Engineer: The target is an HPt domain-containing protein from the Terrabacteria group: MNLKECYKKLGGDYDEVLTRLYSEDMIRRFLIKFLNDGTYKLLLEKLEAQDYQEAFRAAHTLKGICDNLGLSNLRKSSSMLTEALRPGDPSEDLVVLRNQVCIDYEQAVAAIQALG

The starting nanobody, numbered sequentially along its chain, is: DVQLVESGGGLVQPGGSLRLSCAASGFIFSIDDMGWFRQAPGKEREFIGAIDVSTDSTYYAISERGRFTISRDNSKNTLYLQMNSLRPEDTAVYYCAAIILTSDRDSGGSLTIYWGQGTLVTVSS

Structure prediction before any mutation:
């Protein structure tokens, strides 16, 4: 699977990411770094512990990483979870939002791992 | 203050060699990758290659044909670009870059590329 096909699965704009990161080699390098990033695991841990302040920070970080790398499906679900965790706002069902982040994360990892 | 200072540019004859240096200082964040880019007149900035600071693994643009070699001296925090068999189309401003992906939970995730000032390489007889 090439990068263009990968970005279709990620829901992102390949051309926009190429402009930001200058080359396919750089994009591939940073997608692999994303696989080793601990933010997703930290988010799940903080949600399980009901530490919503730290869960908010982790979700916000994940959203930012996804925005920079063009992981647009995961960026969207991470953004919705971030807003539900924001202090002072009415929250939606955190379980539903968390589950959507997990689905999008697993799909992102699978797409990145399938790169040739 | 983060600084990247390139040196070693100049005029060189076709077929010649040149070694560029990039001194890095003032970093308050861990650098993920350091790399070399170039920009020829009227063209977009082009990736040459980079090194992963944590593993010292190098990688190059697919179009790179092995004339350029990247190395780093960790004790001096210096990045090098060895250029051999230079051609007129290699004429460009060469930029050192530091790539930082922060995972700061307070400020959110960000990816930043820090650029040096550039050093001009002219390949002409």
């Amino acid at each position: 699977m090439n990068l263009k096909e990968c970005y279709k699965k990620l829901g992102g704009d390949y051309d926009e990411v190429l402009t930001r990161l200058y080359s396919e080699d750089m994009i591939r390098r940073f997608l692999i770094k994303f696989l080793n990033d601990g933010t997703y695991k930290l988010l799940l841990e903080k949600l399980e512990a009901q530490d919503y302040q730290e869960a908010f920070r982790a979700a916000h970080t994940l959203k930012g990483i996804c925005d920079n790398l063009g992981l647009s499906n995961l960026r969207k679900s991470s953004s919705m979870l971030t807003e539900a965790l924001r202090p002072g706002d009415p929250s939606e069902d955190l379980v539903v939002l968390r589950n959507q982040v997990c689905i999008d994360y697993e799909q992102a990892v699978a797409a990145i791992q399938a790169l040739g | 203050d983060v600084q990247l200072v390139e040196s070693g540019g100049g005029l060189v004859q076709p077929g010649g060699s040149l070694r560029l240096s990039c001194a890095a200082s003032g970093f308050i964040f861990s650098i993920d990758d350091m790399g070399w880019f170039r920009q020829a007149p009227g063209k977009e900035r082009e990736f040459i290659g980079a090194i992963d600071v944590s593993t010292d693994s190098t990688y190059y643009a697919i179009s790179e044909r092995g004339r350029f070699t990247i190395s780093r001296d960790n004790s001096k925090n210096t990045l090098y670009l060895q250029m051999n068999s230079l051609r007129p189309e290699d004429t460009a401003v060469y930029y050192c870059a530091a790539i930082i992906l922060t995972s700061d939970r307070d400020s959110g995730g960000s990816l930043t590329i820090y650029w040096g000032q550039g050093t001009l390489v002219t390949v002409s007889s």

Analyst: All structures and changes in binding here are computed predictions, unconfirmed by measurement.

Engineer: What do I99->L and G108->S do in the binder's CDR3?

Analyst: The pair ranks lower, so the start remains the working design. L99 keeps target F30 and adds M26, while S108 only grazes the target. These contacts don't explain the drop.

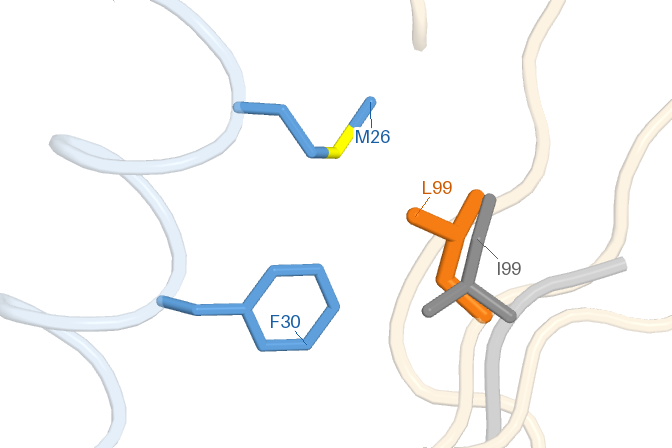
I99->L beside target M26 and F30, with the old side chain gray, the new one orange and target residues blue. Throughout, dashed lines are the polar contacts of just the one model drawn; a bond that most other predictions lack is treated as absent in the text.

Engineer: And L101->F, T102->S and L111->I in that loop?

Analyst: They are predicted to stabilize the complex and enter the working design. The larger F101 reaches beyond target F30 to K33, D37 and I65, the last of which binder S102 also brushes. I111 trades target L21 for L69 and gains a backbone hydrogen bond to N68. Fuller coverage of this largely nonpolar patch may help, though no edit is isolated.

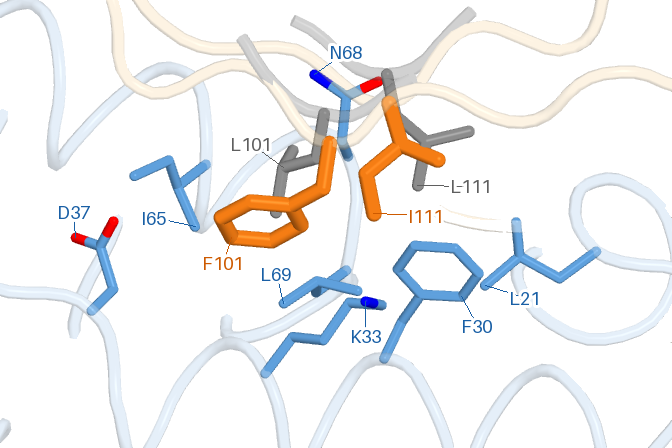
L101->F and L111->I among target F30, K33, I65, N68 and L69.

Engineer: What about F29->Y in CDR1?

Analyst: It ranks about level, and F29 stays. Neither ring makes a lasting contact with the target.

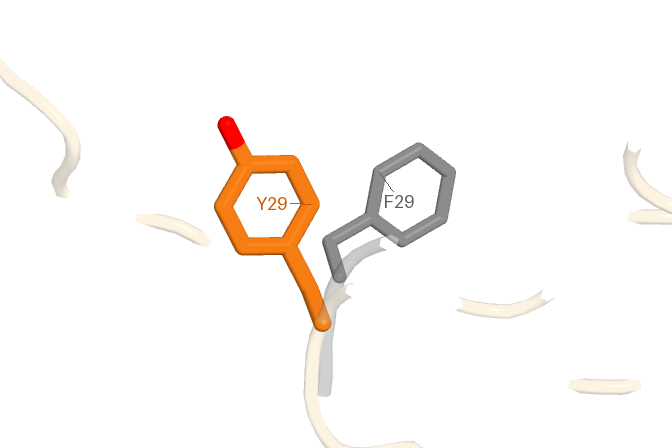
F29->Y, with no target residue close enough to draw.

Engineer: How do G108->Y, S110->T and I111->T fare?

Analyst: The variant is predicted to bind more weakly and is dropped. Y108 meets target H60 and T110 still skims N68, but T111 loses target F30, N68 and L69, hydrogen bond included. Threonine may be too small and polar for that patch.

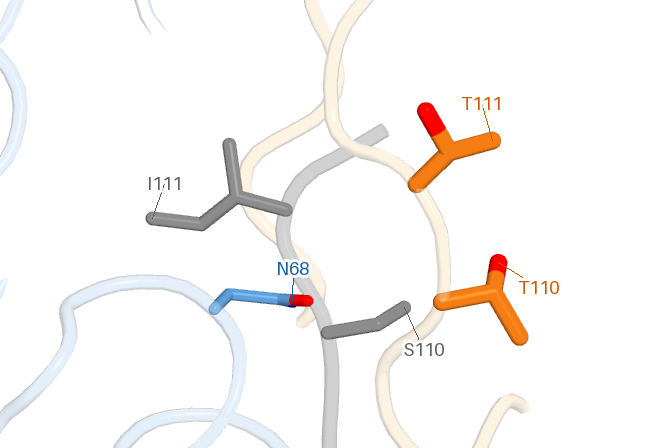
I111->T and S110->T near target N68, with the old binder overlaid on the new pose.

Engineer: Then D32->N in CDR1 with V53->W in CDR2?

Analyst: This step ranks lower, so neither is kept. Neutral N32 gives up the salt bridge to target K33, and binder position 53 has no stable contact before or after. Either edit could be responsible.

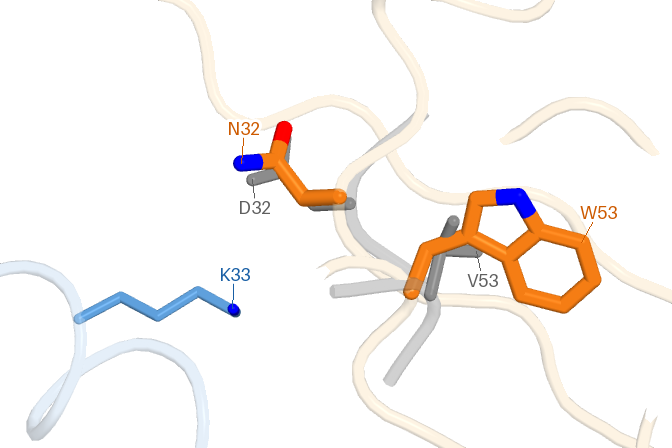
D32->N and V53->W, shown with target K33.

Engineer: What happens with F101->L and R105->S in CDR3?

Analyst: They are predicted to destabilize the complex and are discarded. L101 no longer reaches target D37 or I65. S105 makes hydrogen bonds to target R57 and H60 but loses L42 and the E54 salt bridge, and binder I111 loses its backbone hydrogen bond. The smaller side chains probably cover too little surface.

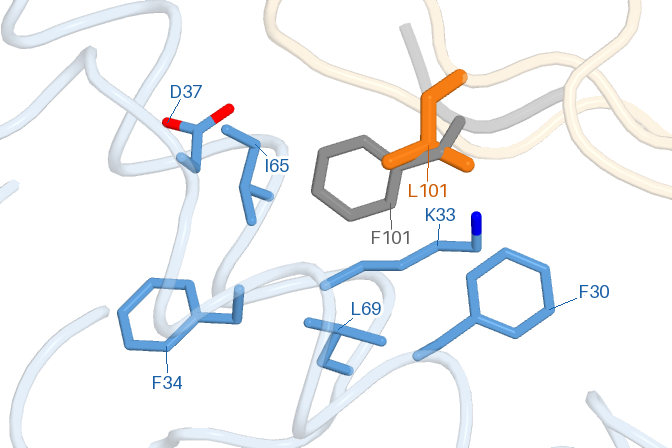
F101->L among target F30, K33, D37 and I65.

Engineer: And D56->G in CDR2 with R105->L?

Analyst: Tighter binding is predicted, and both join the working design. L105 gives up the salt bridge to target E54, keeps L42 and R57, and adds T61, suggesting that nonpolar fit matters more than charge here. Binder position 56 stays clear of the target, but its contribution can't be separated.

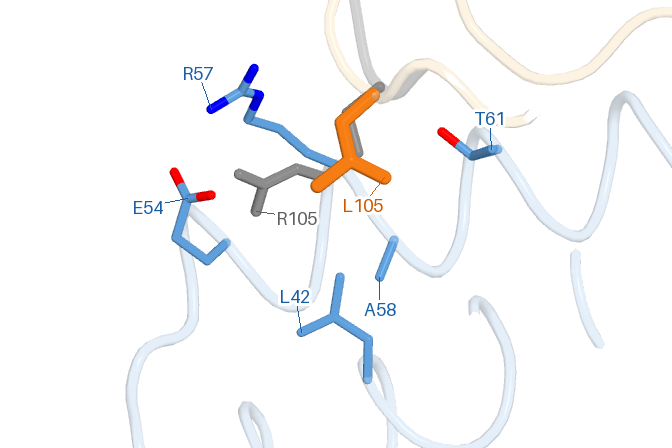
R105->L beside target L42, E54, R57 and T61.

Engineer: What does G108->S do alone?

Analyst: It is predicted to be damaging, so glycine stays. Serine only brushes target H60, T61 and G64, while binder L105 loses target T61. Glycine may permit a loop shape that seats its neighbors, which could also explain the first step.

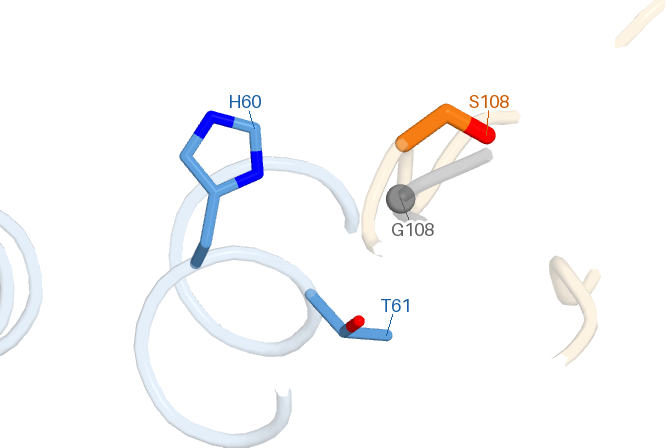
G108->S near target H60 and T61.

Engineer: How about Y59->D in CDR2, with S103->G and G108->R?

Analyst: That ranks far lower and is set aside. Y59 lies against target D25, M26 and R29, whereas D59 offers only a salt bridge to R29. G103 loses the hydrogen bond to target D37, R108 hardly engages, and binder framework residues F37 and F47 lose target Y22 and S23, respectively. Gains elsewhere apparently don't compensate.

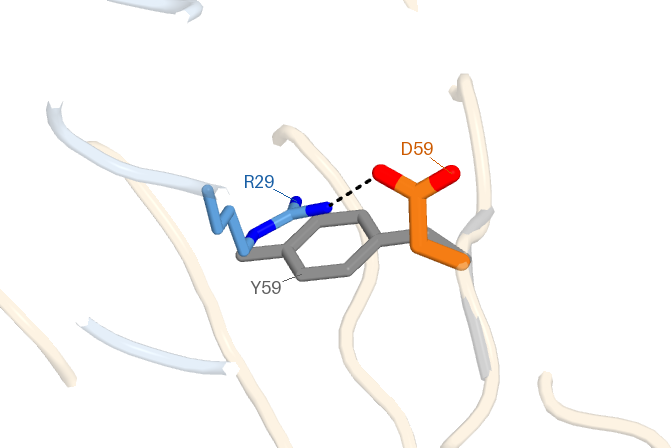
Y59->D near target R29, with the old binder overlaid on the new pose.

Engineer: What of D32->Y, L105->M and S110->R?

Analyst: Predicted binding is weaker, leaving the working design unchanged. Y32 loses the salt bridge to target K33, although binder D52 picks one up. M105 loses target T61, and R110 merely skims N68. Flexible methionine may fit less snugly than leucine.

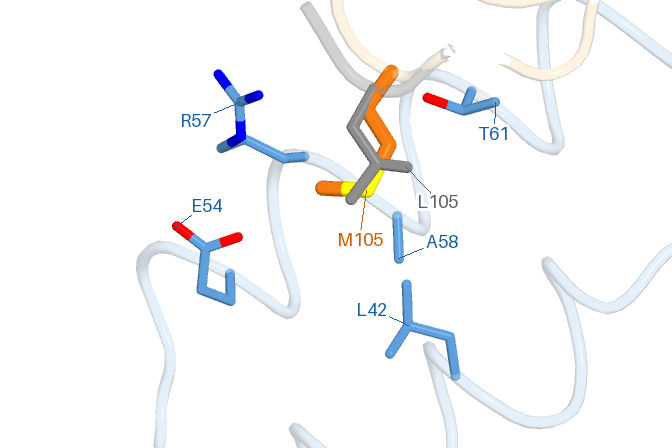
L105->M beside target L42, R57 and T61.

Engineer: And F101->V with D106->Q?

Analyst: They are predicted to destabilize the complex greatly and are dropped. V101 retains only target F30, and Q106 loses the salt bridge to target R57. The pose shifts, and binder S103 loses its hydrogen bond. The ring and the charge may help hold CDR3 in place.

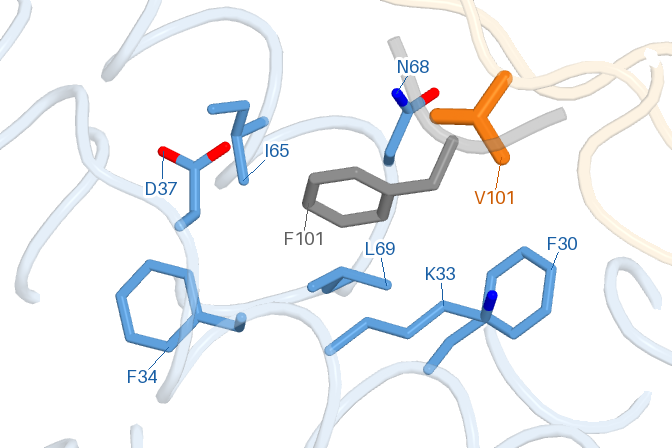
F101->V among target F30, K33, D37 and I65.

Engineer: What follows from F29->S and I111->L?

Analyst: The pair is predicted to be tolerated, ranking about the same, and isn't adopted. S29 stays out of contact. L111 swaps target L69 for L21 while keeping F30 and the backbone hydrogen bond to N68, so either branched hydrophobe seems to serve.

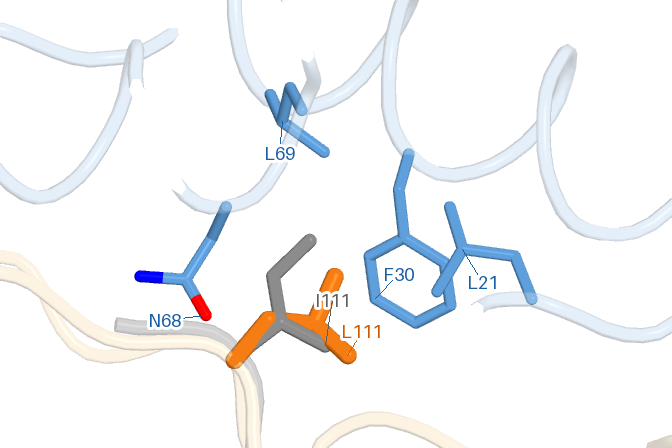
I111->L among target L21, F30, N68 and L69.

Engineer: How do L105->F and G109->T compare?

Analyst: They rank lower and aren't kept. F105 leaves target L42 and T61 for F56 and H60, while T109 settles against target G64 and I65 with a backbone hydrogen bond to N68. These new contacts may not repay displacing position 105 or restricting the loop.

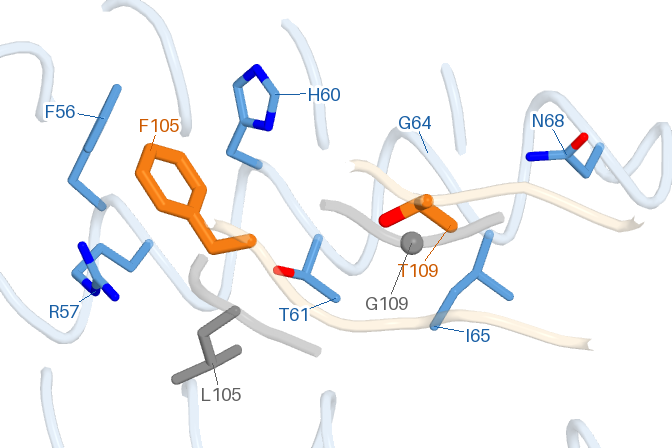
L105->F and G109->T along target F56, R57, H60, G64, I65 and N68.

Engineer: What about D32->N by itself?

Analyst: The ranking is essentially unchanged, and D32 stays. N32 lacks the salt bridge to target K33, but binder D52 forms one instead. That points toward V53->W in the earlier pair, though the working design has changed since.

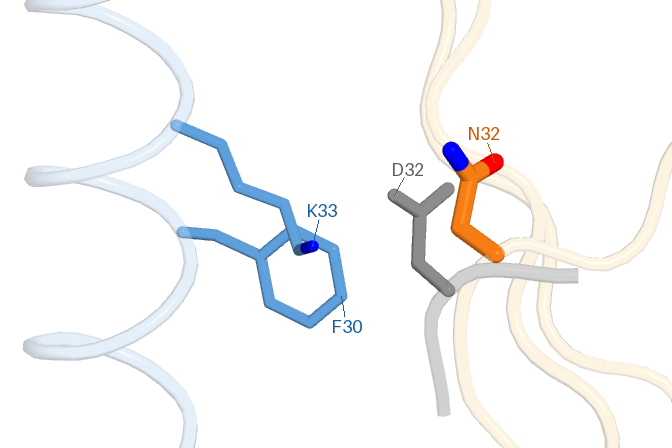
D32->N near target F30 and K33.

Engineer: What comes of F101->E and L105->I in CDR3?

Analyst: The variant is predicted to bind far more weakly, so neither edit is kept. E101 holds only target F30, losing K33, D37 and I65. I105 keeps target R57 and gains a backbone hydrogen bond to H60, but leaves L42 and T61. Binder D32 and D106 lose their salt bridges, and S103 its hydrogen bond. An acid may sit poorly near target D37 and I65, and isoleucine's branching may not match leucine's fit.

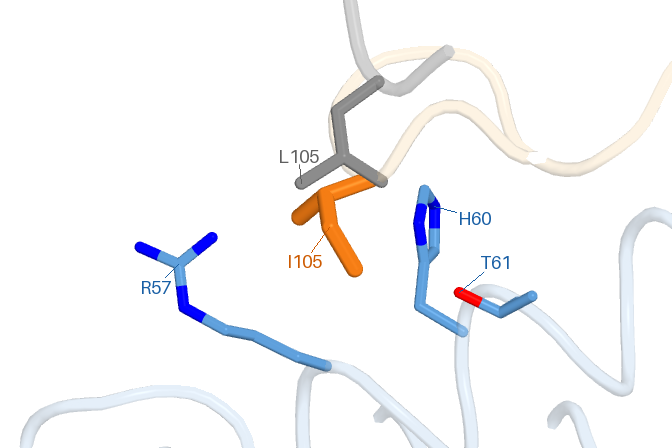
L105->I near target R57, H60 and T61, with the old binder overlaid on the new pose.

Engineer: And D33->K in the binder's CDR1?

Analyst: This edit is predicted to be advantageous and is carried forward. The salt bridge to target R29 is lost, but the lysine lies against target M26 and F30, and binder S57 now hydrogen-bonds to R29. Lysine's long hydrocarbon stretch may matter more than its charge.

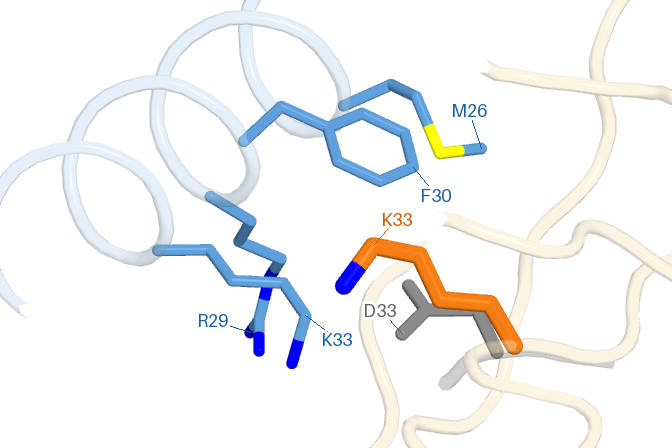
Binder D33->K beside target M26, R29, F30 and K33.

Engineer: What does I100->E do in CDR3?

Analyst: It ranks lower, so I100 remains. Neither residue holds a target contact, so the contacts offer no explanation.

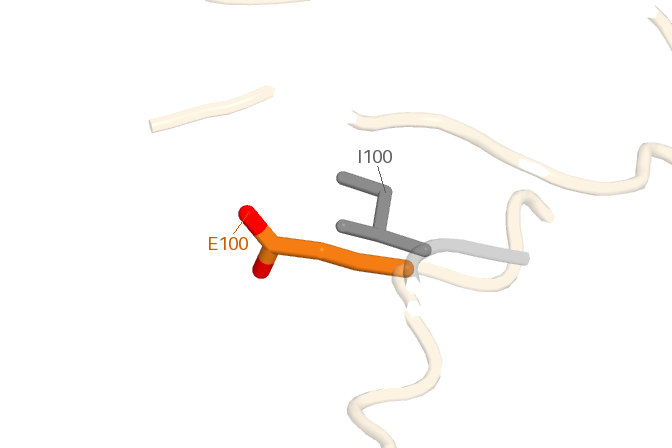
I100->E, with no target residue near enough to show.

Engineer: Which design is best overall?

Analyst: It carries D33->K, D56->G, L101->F, T102->S, R105->L and L111->I, and ranks far higher than the start, with moderate confidence in its predicted interface: DVQLVESGGGLVQPGGSLRLSCAASGFIFSIDKMGWFRQAPGKEREFIGAIDVSTGSTYYAISERGRFTISRDNSKNTLYLQMNSLRPEDTAVYYCAAIIFSSDLDSGGSITIYWGQGTLVTVSS

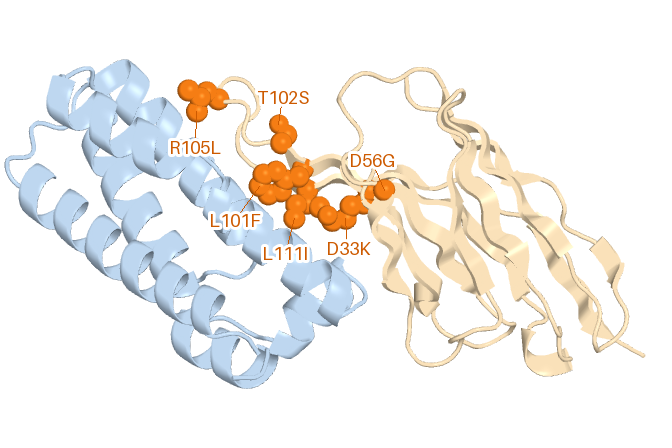
The final complex, with the target pale blue, the binder pale orange and side chains that differ from the start as orange spheres.

Engineer: What does this target want from a binder?

Analyst: The predictions favor nonpolar coverage of its helices: binder F101 against target F30, K33 and I65, leucine at 105 against L42, R57 and T61, isoleucine or leucine at 111 beside F30 and N68, and a long lysine at 33 over M26 and F30. Binder framework residues F37, F47 and W115, along with I113, surround target Y22, though none is varied.

The predictions also favor keeping binder Y59 against target D25, M26 and R29, binder S103 hydrogen-bonded to target D37, and binder D106 paired with target R57. Evidence for these, as for 101, 105 and 111, comes from combined edits. Salt bridges from binder positions 32, 33 and 105 appear dispensable. The predictions disfavor replacing G108, acid at 100 or 101, smaller residues at 101, threonine at 111, and trading leucine at 105 even for another hydrophobe.